Designing a minibinder against a Pseudoalteromonas probable zinc-binding domain protein

How can a helical protein grip a patch of loops that is part greasy and part polar? That is the problem posed by this site on a probable zinc-binding domain-containing protein from Pseudoalteromonas. The target's Trp29, Ala52, Ile53, Tyr54 and Trp90 offer rings and hydrocarbon surface, while its Asp92, Ser93 and His94 need hydrogen-bonding partners if they are taken out of water. The structures here are computed, and every effect on binding is a judgment drawn from a model's assessment of the interface, not from measurement.

The target sequence is: MYLNHPRYGDIPIITNTSSTIEAIENAHWRYSSLKYFPNTVILADIKKQNYAIYPRALYVDIEEKCGTCSKAFIFFAQEQQYWFEILGFWVDSHCTHCFECRKHARYILTLRKRYDMLTSLANKTSSEKTQRKELANTLYCLGIIKNINKVNG

The starting binder, 89 residues long, is: SPMIDYVVKIVKKYMKDQGVKNVDEFEKEFRKALEKAVDEAEGDEISEESLDEIADIVRKYGPGVLSEKQVDLVILHVRMMFKEYRRQQ

The two are predicted to dock like this:
Amino acid sequence: MYLNHPRYGDIPIITNTSSTIEAIENAHWRYSSLKYFPNTVILADIKKQNYAIYPRALYVDIEEKCGTCSKAFIFFAQEQQYWFEILGFWVDSHCTHCFECRKHARYILTLRKRYDMLTSLANKTSSEKTQRKELANTLYCLGIIKNINKVNG
Amino acid sequence: SPMIDYVVKIVKKYMKDQGVKNVDEFEKEFRKALEKAVDEAEGDEISEESLDEIADIVRKYGPGVLSEKQVDLVILHVRMMFKEYRRQQ
Repeated sequence: MYLNHPRYGDIPIITNTSSTIEAIENAHWRYSSLKYFPNTVILADIKKQNYAIYPRALYVDIEEKCGTCSKAFIFFAQEQQYWFEILGFWVDSHCTHCFECRKHARYILTLRKRYDMLTSLANKTSSEKTQRKELANTLYCLGIIKNINKVNG
Repeated sequence: SPMIDYVVKIVKKYMKDQGVKNVDEFEKEFRKALEKAVDEAEGDEISEESLDEIADIVRKYGPGVLSEKQVDLVILHVRMMFKEYRRQQ
């Protein structure tokens, strides 16, 4: 049914924490509009969260549909805890893509950032010139850059 | 827009929780300014001029109730919600 997450699996992770539907839906503004698994609650440590006026009081496993591949996946409460308490992501951030589509998007972003960095160098080594040209060709073939002349630099 | 509706809802709740009395009038003025700011925005940033206008509205309804730090937190919330909204587009 759900796509596999290499760390958290492909089924909801039941916890010992009991909360009412009302408590869950008051804990974060998104929860009342999402399909979530009530028996998966993890209480948040709000002191670790990146928020301005209201924290996210708890996490629940959330069913989602990937915005790229359209397959169903779970945004796990444990992943939310890692995002908001360890990585410091803004507390209203939401996961809109499955693990594999997110991995691919990060790969593309890495290629673009390296290309932009190499392009900005005033004095490039022979290796850097070759790397920039290879990146430009890859990005052109992927449809990320449209101008073939950027490959010939 | 769903993002604007959310921001207005949460900021109104915050103003009320802090003791602001005229929250319905605040909501109308804040929503109008936020809508203008979003319409004028380029990329993932609301202009500093628009944020200053929004901050002035928050100050107008909060004298004696909100500190400048609390005004800054409302503006931070607006800024970050807009960034997140644009990132998802």

The binder meets the site with helices 1 and 4. Each mutant is compared with the parent sequence, meaning the best design so far, and its changes are carried forward only if it improves on that parent.

What does D17S+E84R do to the starting design? It is predicted to be strongly deleterious. In the parent sequence, Asp17 on helix 1 hydrogen-bonds to the target's Tyr54, and Glu84 on helix 4 grazes the target's His94. The mutant cannot be placed reliably on the target. Serine may be too short to keep the bond, and arginine reverses a charge, but either change could be responsible.

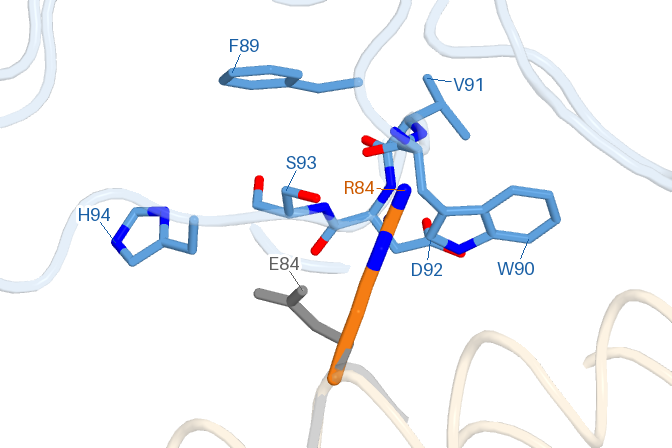
E84R is laid onto the earlier pose near the target's Asp92, Ser93 and His94, with the old side chain gray, the new one orange and target residues blue. In every panel, a dashed line is a polar contact in that particular model; the discussion ignores those that don't recur across predictions.

How does L76F, on helix 4, fare? The prediction is deleterious. The binder's Leu76 has no consistent contact with the target, and with phenylalanine there the binding arrangement becomes uncertain. No lost contact explains this, though the larger, stiffer ring may fit poorly.

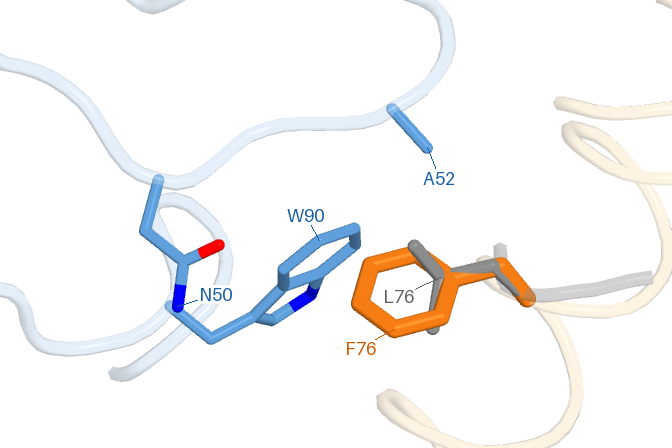
L76F is shown with the target's Asn50, Ala52 and Trp90.

What happens with L73K+E84Q, both on helix 4? The pair is predicted to be neutral. Leu73 rests against the target's Ala52, whereas lysine only brushes Ala52 and Ile53. Gln84 trades a faint touch on the target's His94 for packing and a hydrogen bond with Ser93. A hydrophobic loss and a polar gain may cancel, or both may matter little.

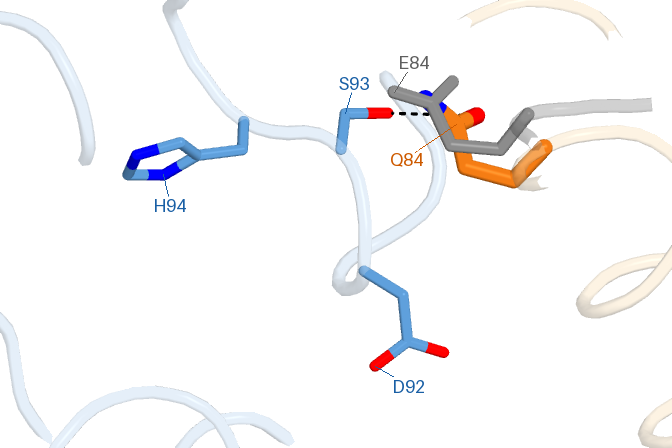
E84Q is shown with the target's Asp92, Ser93 and His94.

What is the effect of Y6F+E84H? A strongly deleterious one is predicted. Tyr6 on helix 1 lies against the target's Trp29, and Glu84 skims its His94, but the mutant finds no dependable position. Phenylalanine keeps the ring without its hydroxyl, and histidine replaces a flexible acid with a ring. Their effects cannot be separated.

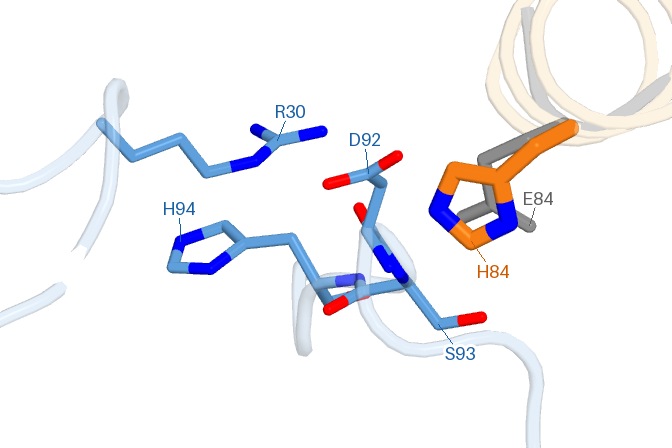
E84H is laid onto the earlier pose near the target's Arg30, Asp92, Ser93 and His94.

How does the interface respond to H77Q? This change is predicted to be beneficial. His77 on helix 4 leans on the target's Ile53. Glutamine keeps that contact, adds Ala52 and hydrogen-bonds to Asp92. It plausibly suits this border between greasy and polar surface because its methylene groups can pack while its amide donates a hydrogen bond. H77Q enters the parent sequence.

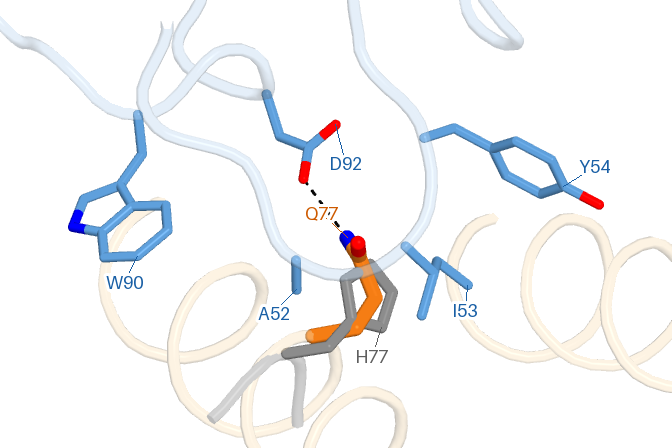
H77Q is shown with the target's Ala52, Ile53, Tyr54, Trp90 and Asp92.

What follows from V11M+Q77K? The mutant is predicted to be deleterious. Lys77 stays against the target's Ile53 and forms a salt bridge with Asp92, but gives up Ala52. On helix 1, Met11 loses the slight touch that valine has on Ile53. The binder also shifts: its Met80 reaches the target's Asp92, its Glu84 meets Trp29 and Arg30, and its Leu76 leaves Ala52. A new salt bridge does not guarantee a better interface.

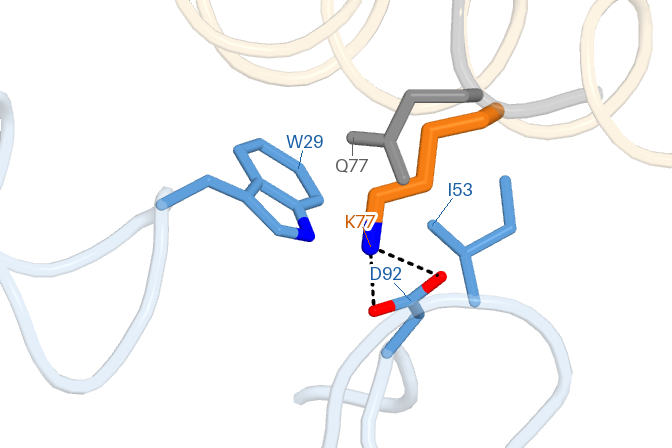
Q77K is shown with the target's Trp29, Ile53 and Asp92, the old binder laid onto the new pose.

What about Y6E+M15L, both on helix 1? Together they are predicted to be beneficial. Tyr6 contacts the target's Trp29 and hydrogen-bonds to Ser33, while glutamate keeps only the Trp29 contact. Neither methionine nor leucine at binder position 15 steadily touches the target. The binder's Lys13 gains a hydrogen bond to the target's Tyr54, which may reflect better seating of the helix, but the contacts do not show which change helps. Both join the parent sequence.

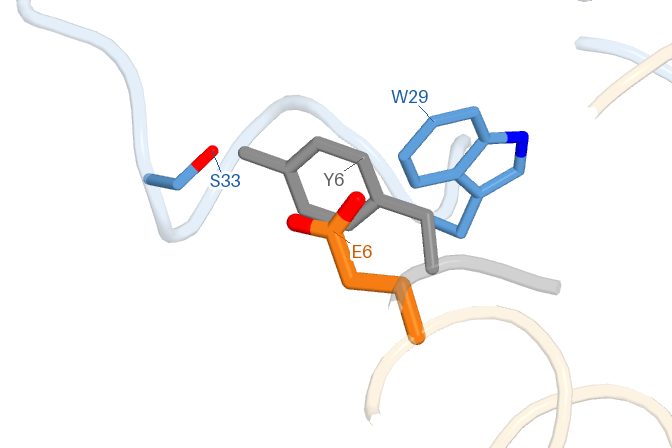
Y6E is shown with the target's Trp29 and Ser33.

Does K13R, on helix 1, make a difference? It is predicted to be neutral. Lys13 lies along the target's Tyr54 and hydrogen-bonds to it. Arginine keeps the packing without the bond, which suggests that the bond contributes little.

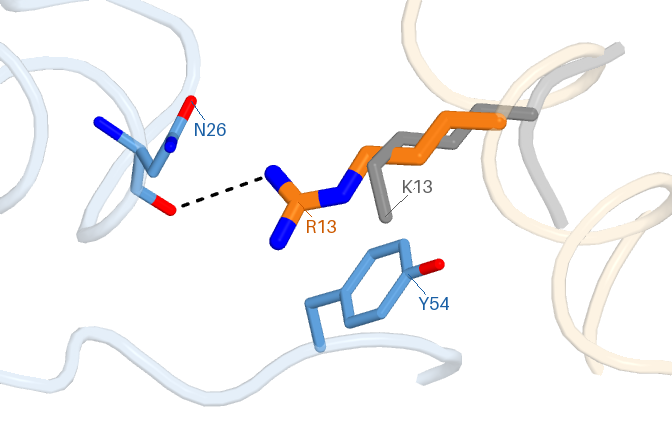
K13R is shown with the target's Asn26 and Tyr54.

How does K13P+L73W compare with the parent sequence? It is predicted to be severely deleterious. The parent's Lys13 engages the target's Tyr54 and its Leu73 covers Ala52, but the mutant yields no trustworthy complex. Proline lacks the backbone NH that a helix needs, and tryptophan is far bulkier than leucine, so either could be disruptive.

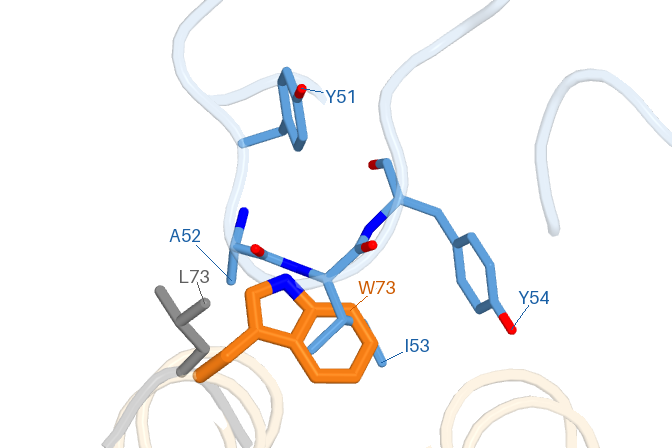
L73W is laid onto the earlier pose near the target's Tyr51, Ala52, Ile53 and Tyr54.

What does Y14I+Q77L bring? The predicted effect is strongly deleterious. Tyr14 on helix 1 spans the target's Ile53 and Tyr54, while Gln77 touches Ala52 and Ile53 and bonds to Asp92. The mutant's placement is unresolved. Isoleucine lacks the broad ring and leucine has no side-chain hydrogen-bond donor, so both changes remove potentially useful chemistry.

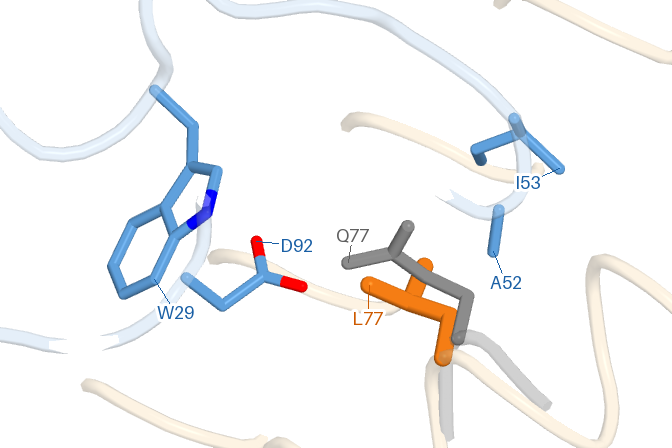
Q77L is laid onto the earlier pose near the target's Trp29, Ala52, Ile53 and Asp92.

Where does I10M+Y85L leave the design? About where it was, as the pair is predicted to be neutral. On helix 1, methionine contacts the target's Trp29, Ile53 and Tyr54 just as isoleucine does. On helix 4, Leu85 reaches Trp29, where tyrosine has no stable target contact. The hydrogen bond from the binder's Lys13 to Tyr54 disappears. The added hydrophobic contact brings no net gain.

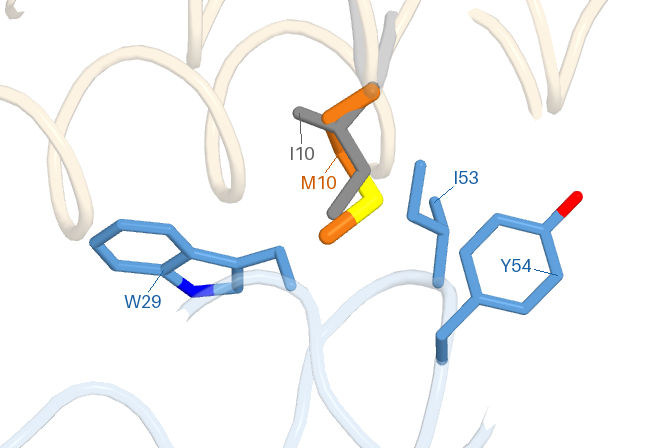
I10M is shown with the target's Trp29, Ile53 and Tyr54.

What comes of M80G+E84Y, on helix 4? A neutral result is predicted. Glycine keeps little of methionine's contact with the target's Trp90. Tyr84 retains glutamate's contact with the target's Ser93 and its hydrogen bond to the His94 backbone, but loses the Arg30 salt bridge and Asp92 contact. Elsewhere, the binder's Glu6 pairs with Arg30, Gln77 meets Trp90 and Met81 meets Asp92, while Lys13, Leu73 and Leu76 each lose an interaction. These rearrangements may offset one another.

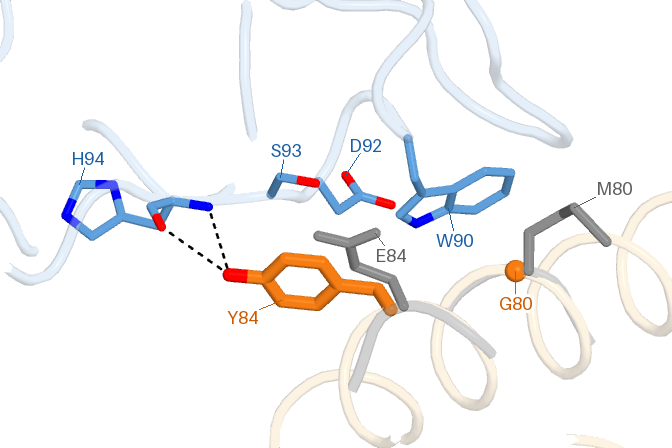
M80G+E84Y is shown with the target's Trp90, Asp92, Ser93 and His94, the old binder laid onto the new pose.

How is binding affected by Y14P+Q77E? The combination is predicted to be strongly deleterious. Pro14 keeps the target's Tyr54 but loses Ile53, and the binder's Lys13 and Asp17 lose their hold on Tyr54, consistent with a disturbed helix 1. Glu77 touches the target's Ile53 and hydrogen-bonds to Trp90, but puts a negative charge beside Asp92, where glutamine donates a hydrogen bond. New contacts from the binder's Glu6, Lys9 and Met81 do not compensate, and both changes remain suspects.

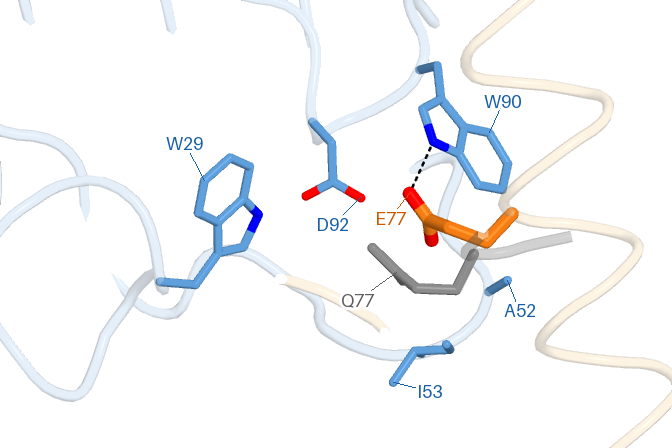
Q77E is shown with the target's Trp29, Ala52, Ile53, Trp90 and Asp92.

What is the outcome of K13Q? Neutral, by prediction. Glutamine only skims the target's Tyr54, giving up lysine's packing and hydrogen bond, while the binder's Gln77 gains a bond to the backbone of the target's Ile53. Position 13 apparently does not need a positive charge.

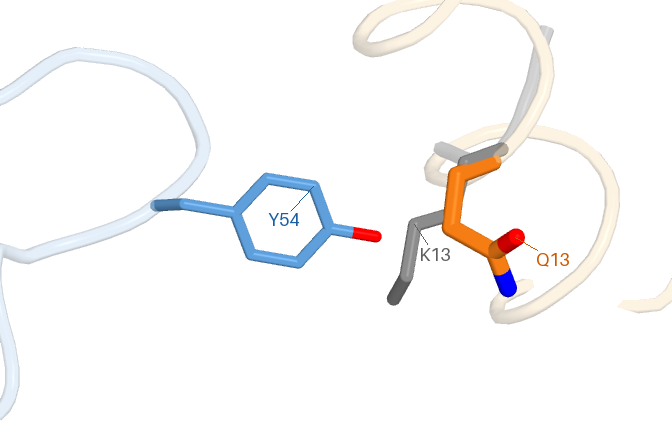
K13Q is shown with the target's Tyr54.

What does M81D+R86K do on helix 4? It is predicted to be beneficial. Met81 sits against the target's Trp29, whereas aspartate contacts Trp90 and Asp92 and hydrogen-bonds to Trp90. Binder position 86 makes no steady contact as either arginine or lysine. The binder's Gln77 moves from Ala52 to Trp90 and its Glu84 bonds to Ser93, while Leu76 leaves Trp90 and Lys13 loses its bond to Tyr54. The new polar contacts may outweigh the repulsion between Asp81 and the target's Asp92, although M81D is not tested alone. Both changes pass into the parent sequence.

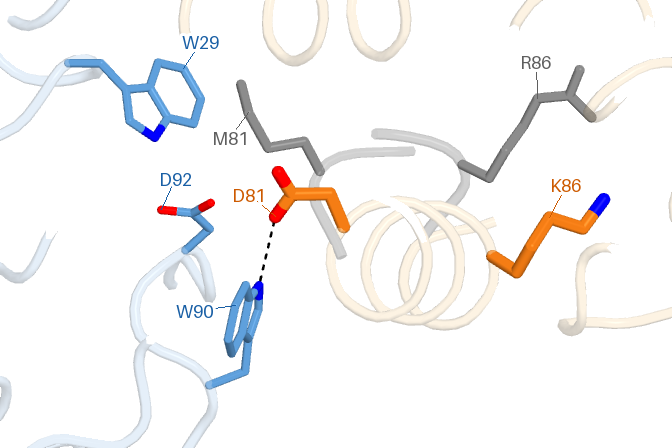
M81D+R86K is shown with the target's Trp29, Trp90 and Asp92.

How does Y14Q+Q88R turn out? The mutant is predicted to be strongly deleterious. The parent's Tyr14 covers the target's Ile53 and Tyr54 and bonds to Tyr54 through its backbone, while Gln88 on helix 4 only grazes His94. No reliable arrangement emerges for the mutant. Losing the ring seems the likelier cause, though the arginine cannot be excluded.

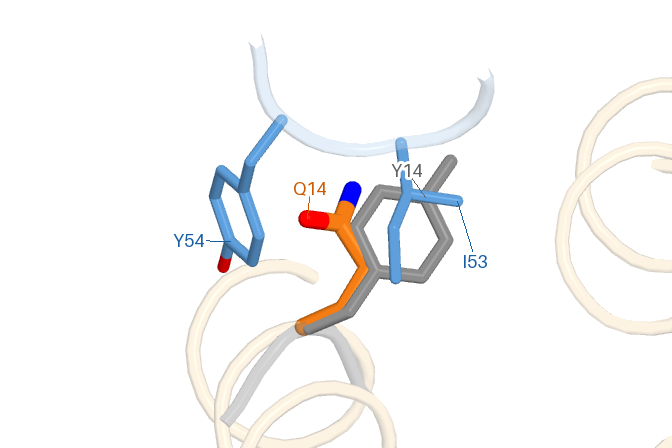
Y14Q is laid onto the earlier pose near the target's Ile53 and Tyr54.

What happens with I10Q+M80S? These changes are predicted to be neutral. Gln10 keeps the target's Trp29 but loses Ile53 and Tyr54, and Ser80 still contacts Trp90, as methionine does. Hydrogen bonds appear from the binder's Lys13 to Tyr54 and from its Gln77 to the Ile53 backbone, perhaps balancing the lost hydrophobic contact.

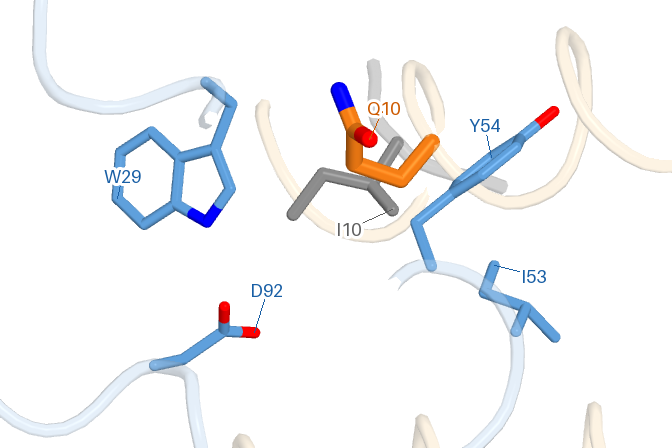
I10Q is shown with the target's Trp29, Ile53, Tyr54 and Asp92.

The best design overall carries Y6E+M15L+H77Q+M81D+R86K. Its interface is confidently modelled and is predicted to be far better than the starting one.

Its sequence is: SPMIDEVVKIVKKYLKDQGVKNVDEFEKEFRKALEKAVDEAEGDEISEESLDEIADIVRKYGPGVLSEKQVDLVILQVRMDFKEYKRQQ

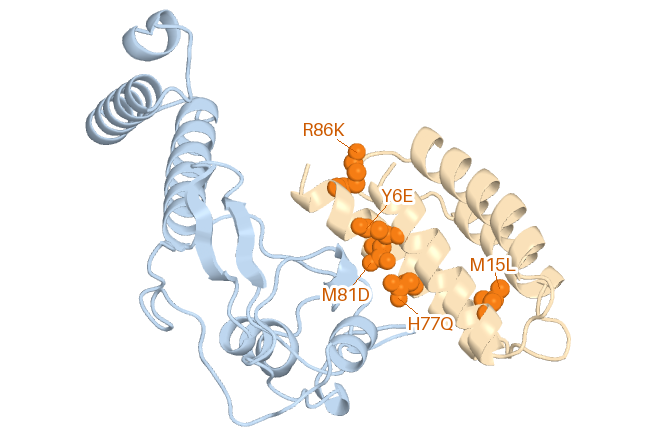
The final complex is shown with the target pale blue, the binder pale orange and the side chains that differ from the start as orange spheres.

So what does this target want? On helix 1, the predictions favor an aromatic Tyr14 over the target's Ile53 and Tyr54, with Asp17 hydrogen-bonding to Tyr54. Every mutant that replaces either fares much worse, though always alongside another change. The binder's Glu6 and Ile10 cover the target's Trp29. Position 10 tolerates methionine or glutamine in the pairs tried, and position 13 accepts lysine, arginine or glutamine.

On helix 4, the clearest predicted preference is for Gln77, a neutral donor that packs against the target's Ile53 and bonds to Asp92. Asp81, introduced with Lys86, supplies an acceptor for the target's Trp90, and Glu84 bonds to Ser93. Leucines at binder positions 73 and 76 cover the target's Ala52, while position 80, beside Trp90, appears forgiving.

The predictions argue against phenylalanine at binder position 76. On the weaker evidence of paired changes, they also disfavor proline in helix 1, tryptophan at 73, lysine, leucine or glutamate at 77, and arginine or histidine at 84.